Interviewer: We have a 74-residue minibinder and its target, a cupin domain-containing protein from Actinomycetota, or possibly one domain of it.

Target: MRRTSGEPTVRSSPGGFRRNDVITDGAHIQIHHDEVSPAHVQRDEGWRGVDIRFLIGAATTGNHDVTMWRAVFAPGAAHARHTHDSAEVFYLMRGRGAAGTADREYEVTAGSALYVPPGTVHWFRNPDPHEEVEIIGCYLPGGSLEEAGYHYVGEITDEYRQVSAS

Starting design: SEEKKQKRLERSLEGMMASLMKKLKSGKISKEDFERRLASIGEVAESVAGNKKLMKKYLKFIEEAKALYKKANS

Predicted complex (target, then binder):
């Protein structure tokens, strides 16, 4: 039993275990999202009202295996229809939104996890007029949006609403 | 602008085609993965159908991709 005192302070720092020299190089990095600037994303590449930050990847940890990002969608924000060559998973931290794939759209809420297979046309929008949506996600493989093979496909159209109403 | 959107869609089509060809040449791909990628590429191709030169490239790509898929997975 390592932590039995109920104290909030972390005393279980890694000083109590041994790391070999091959594992302890600078490849292991802790990053807070406030330390990373919002990415430059373009409206004509499908981004509107999204603050996305690439927390883990080539630019931050030097890795080309995985990208981890955090995105905040302002009220009314959207990321238009697009694909990645890599697989994508994402998880809604807070809020509710509309996630789309193929020819339909569905409501997702805090606690939802989503899997987007490679090459799948998909999109996301925050239809809430007042509240943000916070999402975290990963691309695998690849250490950046470019390495994940991002392709803009088109704007979100009204046909997805017809499917959801059925 | 509309011109910028058109050019970006044309780049997307070329990039998506190149990506699938690379995947096909490097190994086997499941039927589901191949059909999904081909459908996505087709959707973009429809949105740039006015570019005749690119459409000829797309039609050639379709023939080549299906042949490679069939050879690797038949």
């Amino acid at each position: 039993m390592r932590r039995t005192s109920g104290e909030p302070t972390v005393r279980s720092s890694p000083g109590g275990f041994r790391r070999n020299d091959v594992i302890t190089d600078g490849a292991h990095i802790q990053i807070h999202h406030d330390e990373v600037s919002p990415a430059h994303v373009q409206r004509d590449e499908g981004w509107r009202g999204v603050d996305i930050r690439f927390l883990i990847g080539a630019a931050t940890t030097g890795n080309h295996d995985v990208t981890m990002w955090r995105a905040v969608f302002a009220p009314g924000a959207a990321h238009a229809r697009h694909t990645h060559d890599s697989a994508e998973v994402f998880y809604l931290m807070r809020g509710r939104g509309a996630a789309g794939t193929a020819d339909r759209e569905y409501e997702v809420t805090a606690g939802s996890a989503l899997y987007v297979p490679p090459g799948t046309v998909h999109w996301f929008r925050n239809p809430d007029p007042h509240e943000e949506v916070e999402i975290i996600g990963c691309y695998l493989p690849g250490g950046s949006l470019e390495e994940a093979g991002y392709h803009y496909v088109g704007e979100i159209t009204d046909e997805y609403r017809q499917v959801s109403a059925s | 602008s509309e011109e910028k959107k058109q050019k970006r869609l044309e780049r997307s089509l070329e990039g998506m085609m190149a990506s699938l060809m690379k995947k096909l040449k490097s190994g086997k791909i499941s039927k589901e993965d191949f059909e999904r990628r081909l459908a996505s590429i087709g959707e973009v191709a429809e949105s740039v159908a006015g570019n005749k030169k690119l459409m000829k490239k797309y039609l050639k790509f379709i023939e080549e991709a299906k042949a490679l898929y069939k050879k690797a997975n038949s």

How does the binder sit?

Designer: It rests on its first two helices. In helix 1, Arg8, Leu9, Ser12 and Met16 follow the target strand from His151 to Val153, and Ser19 hydrogen-bonds to the target's Asp85. In helix 2, Arg36 and Ser40 meet the target loop from Pro117 to Thr120, Glu43 pairs with the target's Arg81, and Val44 lies against its Val153. All structures and outcomes here are computed, and none has been confirmed by experiment.

Interviewer: The first step combines S12L and R37Q. What happens?

Designer: The pair is predicted to be very harmful. The binder's Ser12 hydrogen-bonds to the backbone of the target's Tyr152, while its Arg37 only grazes the target. After the edits, no reliable binding arrangement emerges. Leucine cannot make serine's bond, a plausible cause, but this step cannot separate the two edits.

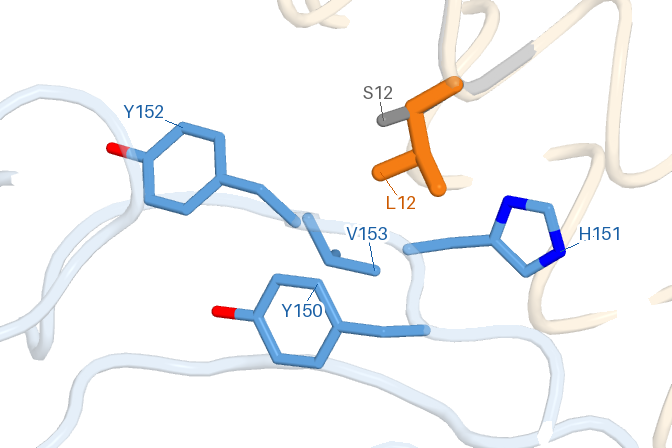
S12L overlaid on the earlier pose near the target's His151, Tyr152 and Val153, with the old side chain gray, the new one orange and target residues blue. These views use one predicted model apiece and draw its polar contacts as dashes; only those that persist from model to model count as bonds in the text.

Interviewer: What about R36E, in helix 2?

Designer: That is predicted to be severely harmful. The binder's Arg36 lies against the target's Pro117 and Thr120 and hydrogen-bonds to Thr120 and the Pro118 backbone. Glutamate is shorter and cannot donate those bonds, which may be why the binder finds no dependable placement.

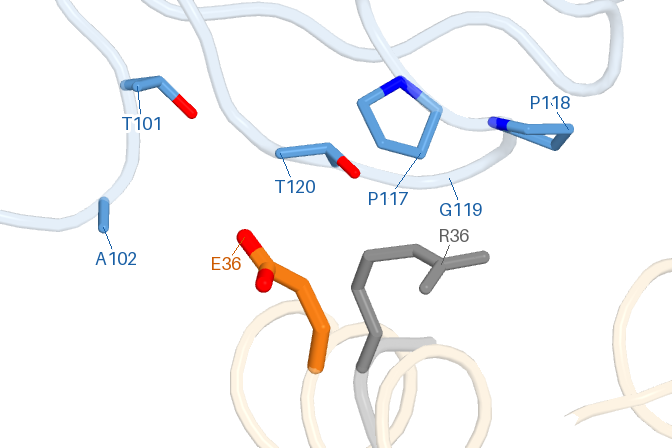
R36E beside the target loop from Pro117 to Thr120.

Interviewer: And R36M?

Designer: Methionine is also predicted to be very harmful, with the pose again uncertain. It offers a long, flexible chain without arginine's polar tip, so greasy contact alone seems insufficient for this loop.

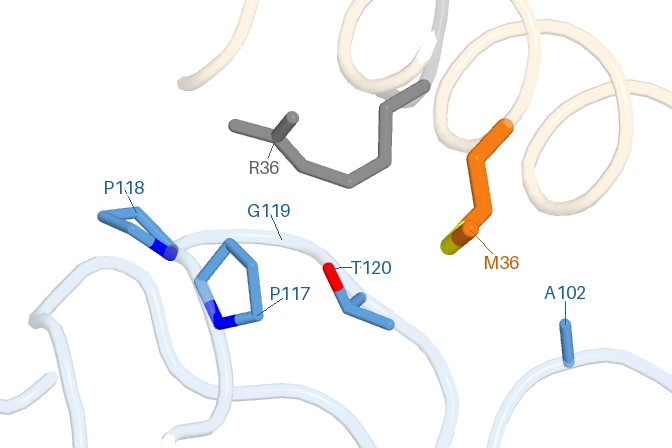
R36M with the target's Pro117, Pro118, Gly119 and Thr120.

Interviewer: What does S74R do?

Designer: It is predicted to be harmless, with no real gain. At the binder's far end, neither serine nor arginine makes lasting contact with the target. The starting design remains the running best.

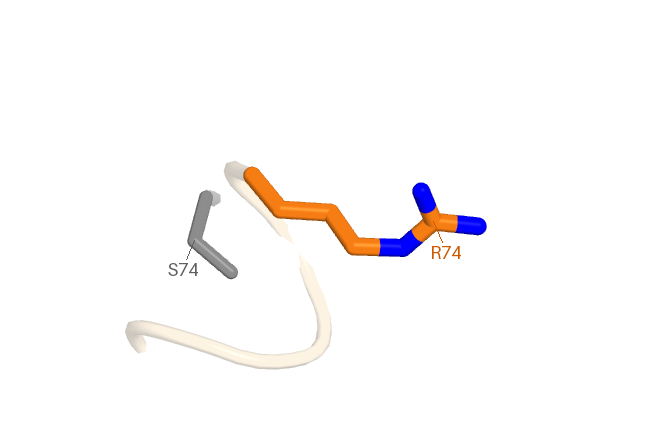
S74R, with no target residue near enough to draw.

Interviewer: How does S12T fare?

Designer: The edit is predicted to be highly harmful. Threonine keeps a hydroxyl, yet the pose that held the bond to the target's Tyr152 backbone is no longer credible. My inference is that the fit is too close for even an added methyl group.

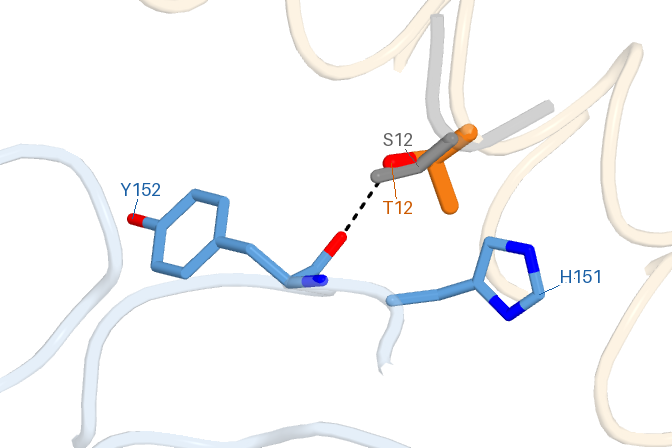
S12T next to the target's His151 and Tyr152.

Interviewer: What comes of R37F?

Designer: It is predicted to be clearly helpful and becomes the running best. Where arginine only brushed the target's Asp85, Pro118 and Gly119, phenylalanine settles against them. A flat, rigid ring probably covers proline and exposed glycine backbone better than a mobile charged chain. The binder's Lys4 also gains contact with the target's Asp44.

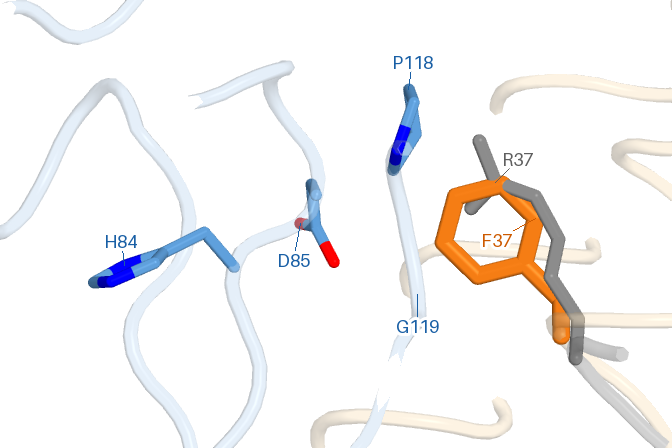
R37F among the target's His84, Asp85, Pro118 and Gly119.

Interviewer: On that design, what about K4H with M16H?

Designer: Together they are predicted to be plainly harmful. The binder's His4 gives up lysine's salt bridge to the target's Asp44, while His16 still leans on the target's His151. The binder's Arg8 shifts from the target's Glu45 toward Asp44, Leu9 leaves the target's Val153, and Ser40 loses its bond to the target's Gly119 backbone. These losses may add up, but neither edit can be singled out.

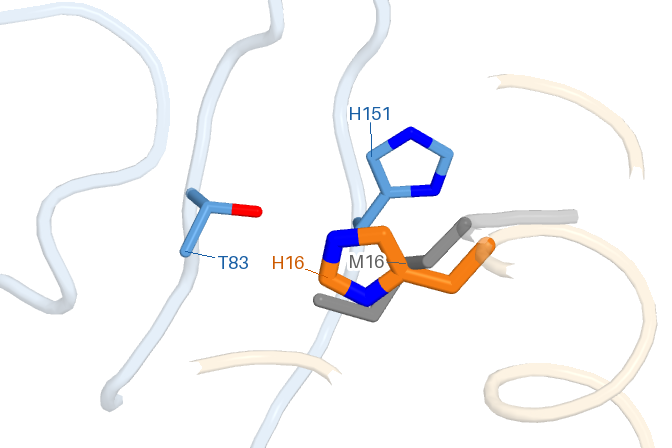
M16H beside the target's Thr83 and His151.

Interviewer: And S12P with F37Q?

Designer: This combination is predicted to be very harmful, and no trustworthy pose remains. Proline removes the hydroxyl facing the target's Tyr152 and tends to distort helices. Glutamine removes the ring resting on the target's Pro118 and Gly119. Either could contribute.

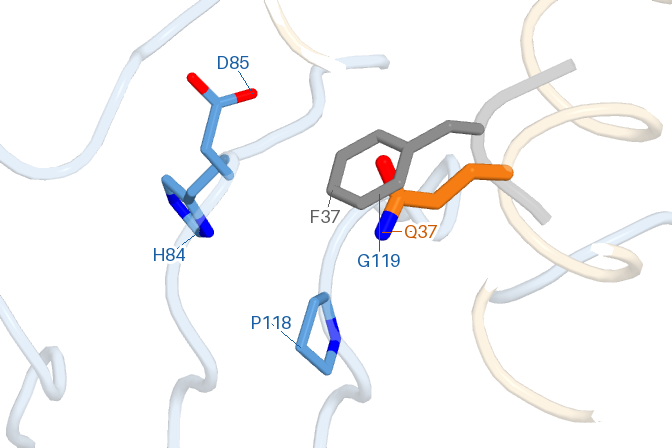
F37Q near the target's Asp85, Pro118 and Gly119.

Interviewer: What is the effect of R8D, in helix 1?

Designer: Aspartate is predicted to be distinctly harmful. In the running best, Arg8 lies against the target's Glu45 and Tyr152 and forms a salt bridge with Glu45. The edit loses that packing and puts a negative charge near Glu45, probably turning attraction into repulsion.

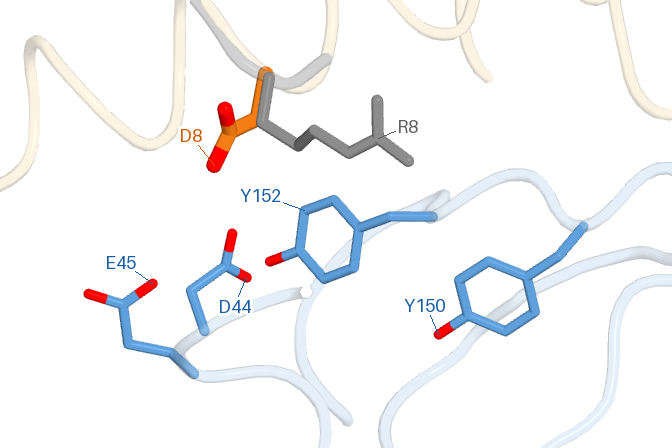
R8D with the target's Asp44, Glu45 and Tyr152.

Interviewer: How about R36W?

Designer: It is predicted to be severely harmful, leaving the binder's placement unresolved. Arg36 in the running best contacts the target's Pro117, Gly119 and Thr120 and bonds to the Pro118 backbone. Tryptophan can donate a hydrogen bond, but its stiff rings presumably cannot follow arginine's path.

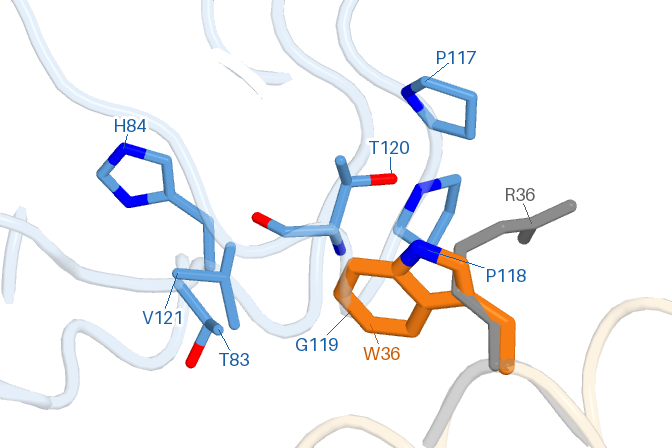
R36W overlaid on the earlier pose by the target's Pro117 to Val121.

Interviewer: What happens with D33Q and F37K?

Designer: The two are predicted to be very harmful. The binder's Gln33, like the aspartate before it, hardly reaches the target's Pro118. Its Lys37 gains a salt bridge to the target's Asp85 but loses the ring's packing. New hydrogen bonds elsewhere do not rescue the design. I suspect the missing ring, though the edits are not separated.

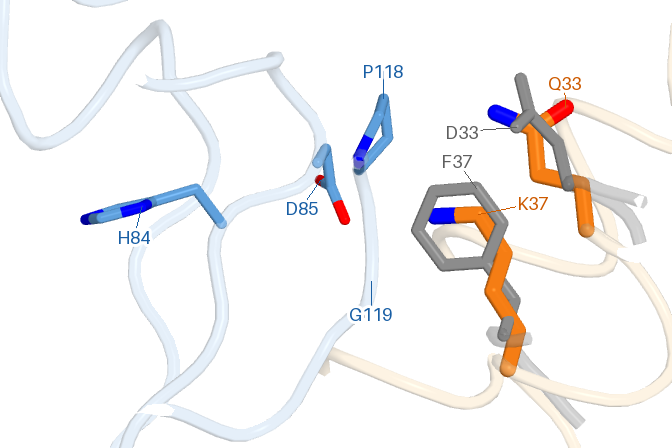
F37K and D33Q near the target's Asp85, Pro118 and Gly119.

Interviewer: And R36Y?

Designer: Tyrosine is predicted to be highly harmful too, with no convincing pose. A ring tipped with a hydroxyl apparently cannot reproduce arginine's fit along the target loop and its bond to the Pro118 backbone.

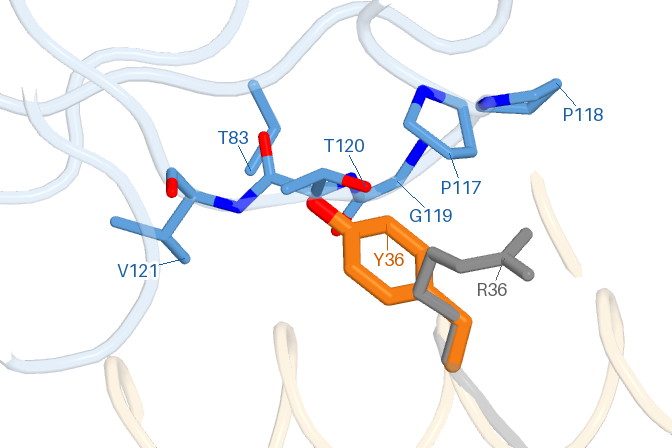
R36Y overlaid on the earlier pose beside the target's Pro117, Pro118, Gly119 and Thr120.

Interviewer: What if R36Y comes with E43R?

Designer: That is predicted to be very harmful, and the binder sits differently. Its Tyr36 now bonds to the target's Glu146, and its Arg43 rests on the target's Ala58 and Ala59, abandoning glutamate's salt bridge to Arg81. Since R36Y does great damage alone, this says little about E43R itself.

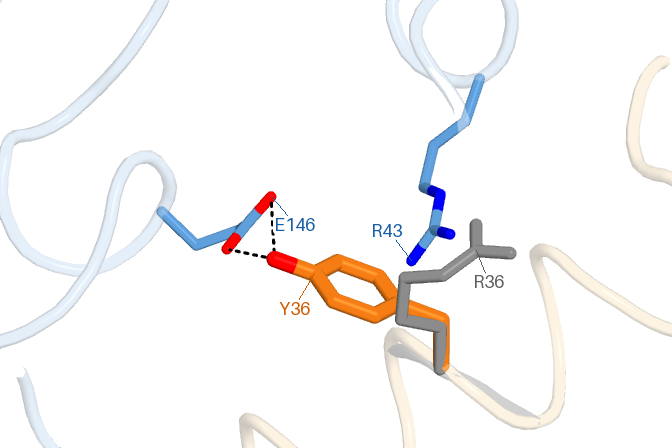
R36Y with the target's Arg43 and Glu146, the earlier binder overlaid on the variant's pose.

Interviewer: What does R8Y do?

Designer: It is predicted to be harmless, about level with the running best, and is not kept. Tyrosine lies against the target's Asp44 and Glu45, although the salt bridges from binder positions 4 and 8 disappear. Set beside R8D, this suggests that a large neutral side chain can substitute here, whereas a short acid cannot.

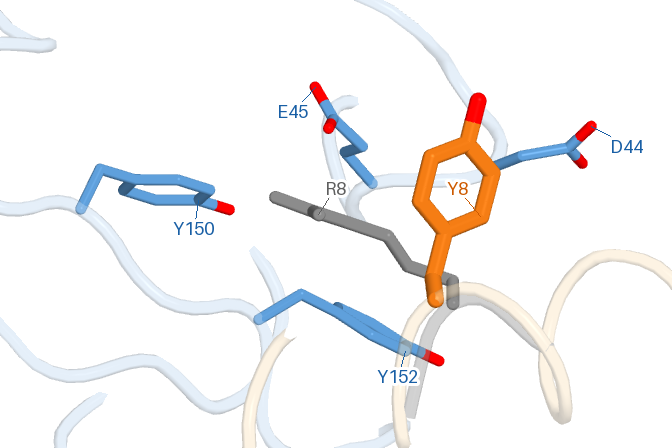
R8Y beside the target's Asp44, Glu45 and Tyr152.

Interviewer: How do K5E and D33N fare together?

Designer: The pair is predicted to be clearly helpful and becomes the running best. The binder's Lys5 only skimmed the target's Tyr152, but Glu5 lies against it and forms a hydrogen bond, despite the like charge of the target's Glu155 nearby. The binder's Asn33 closes onto the target's Pro118. Its Arg8 trades the Glu45 salt bridge for bonds to the target's Tyr152 and Asp44 backbone, while its Lys4 stops packing on Asp44. Closer contact on both helices may explain the gain, but neither edit can take sole credit.

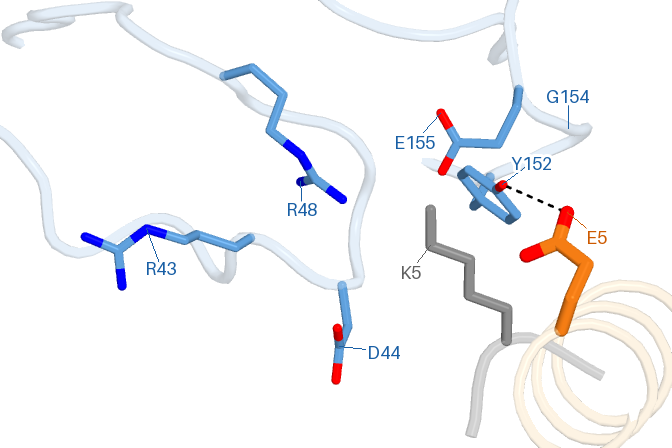
K5E with the target's Asp44, Tyr152 and Glu155.

Interviewer: From there, what about S19K?

Designer: Lysine is predicted to be very harmful. It replaces the hydrogen bond from the binder's Ser19 to the target's Asp85 with a salt bridge. That sounds attractive, so the contacts do not explain the loss. Perhaps the longer chain is awkward to accommodate.

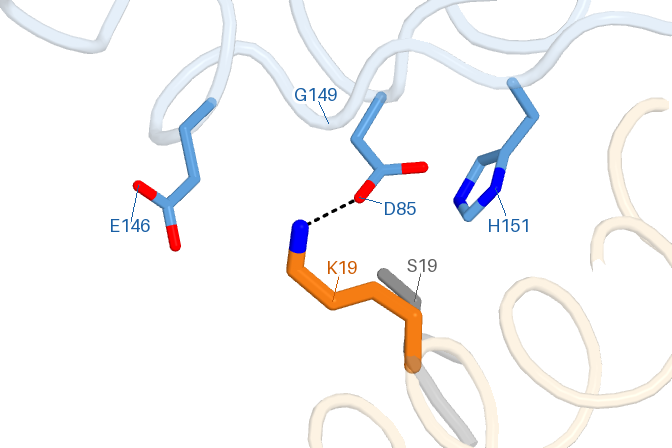
S19K near the target's Asp85, Glu146 and His151.

Interviewer: And G15S with E63K?

Designer: They are predicted to be harmless but bring no advantage, so the running best stands. The binder's Ser15 adds a hydrogen bond to the target's His151, which glycine scarcely reached. Position 63, in helix 3, has no stable target contact either way. An extra bond need not improve a design.

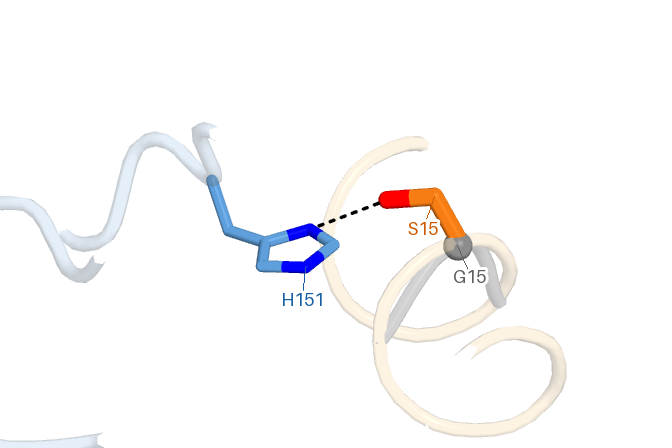
G15S next to the target's His151.

Interviewer: What comes of S12Y?

Designer: It is predicted to be severely harmful. The serine bond to the target's Tyr152 backbone goes, and no reliable pose takes its place. As with leucine, threonine and proline, the result fits a site with room for only a small side chain.

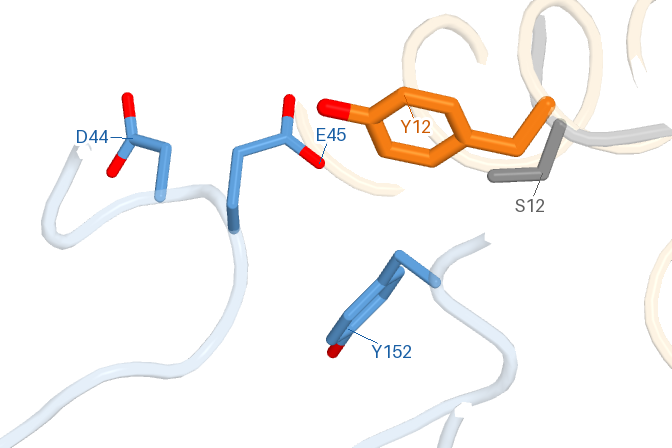
S12Y overlaid on the earlier pose near the target's Asp44, Glu45 and Tyr152.

Interviewer: Which design comes out best overall?

Designer: The one carrying R37F, K5E and D33N. It is predicted to be far better than the start, and its interface is modelled with confidence.

Final design: SEEKEQKRLERSLEGMMASLMKKLKSGKISKENFERFLASIGEVAESVAGNKKLMKKYLKFIEEAKALYKKANS

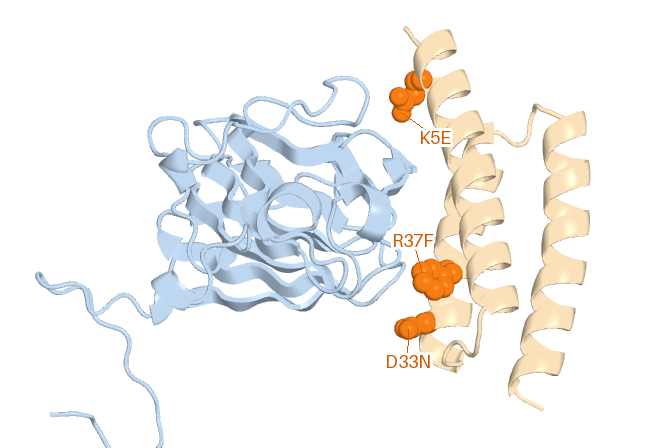
The final complex, with the target pale blue, the binder pale orange and the side chains at K5E, D33N and R37F as orange spheres.

Interviewer: What does this target want from a binder?

Designer: The predictions favor close fit at two sites. Along the target's His151 to Val153 strand, they favor a small serine at binder position 12, bonded to the backbone. At the target's Pro117 to Gly119 loop, they favor arginine's reach and hydrogen bonding at position 36, with phenylalanine packing alongside at 37. Serine suits position 19, facing the target's Asp85, and arginine or tyrosine suits position 8, by its acidic loop. Glu5 and Asn33 are favored as a pair. The binder's Leu9, Met16, Ser40, Glu43 and Val44 also contribute contacts, though none is tested alone.

The predictions argue against enlarging position 12, replacing Arg36 or putting aspartate at 8. They also discourage lysine at 19 or 37: both reach the target's Asp85 with a salt bridge, yet both designs are predicted to fare much worse.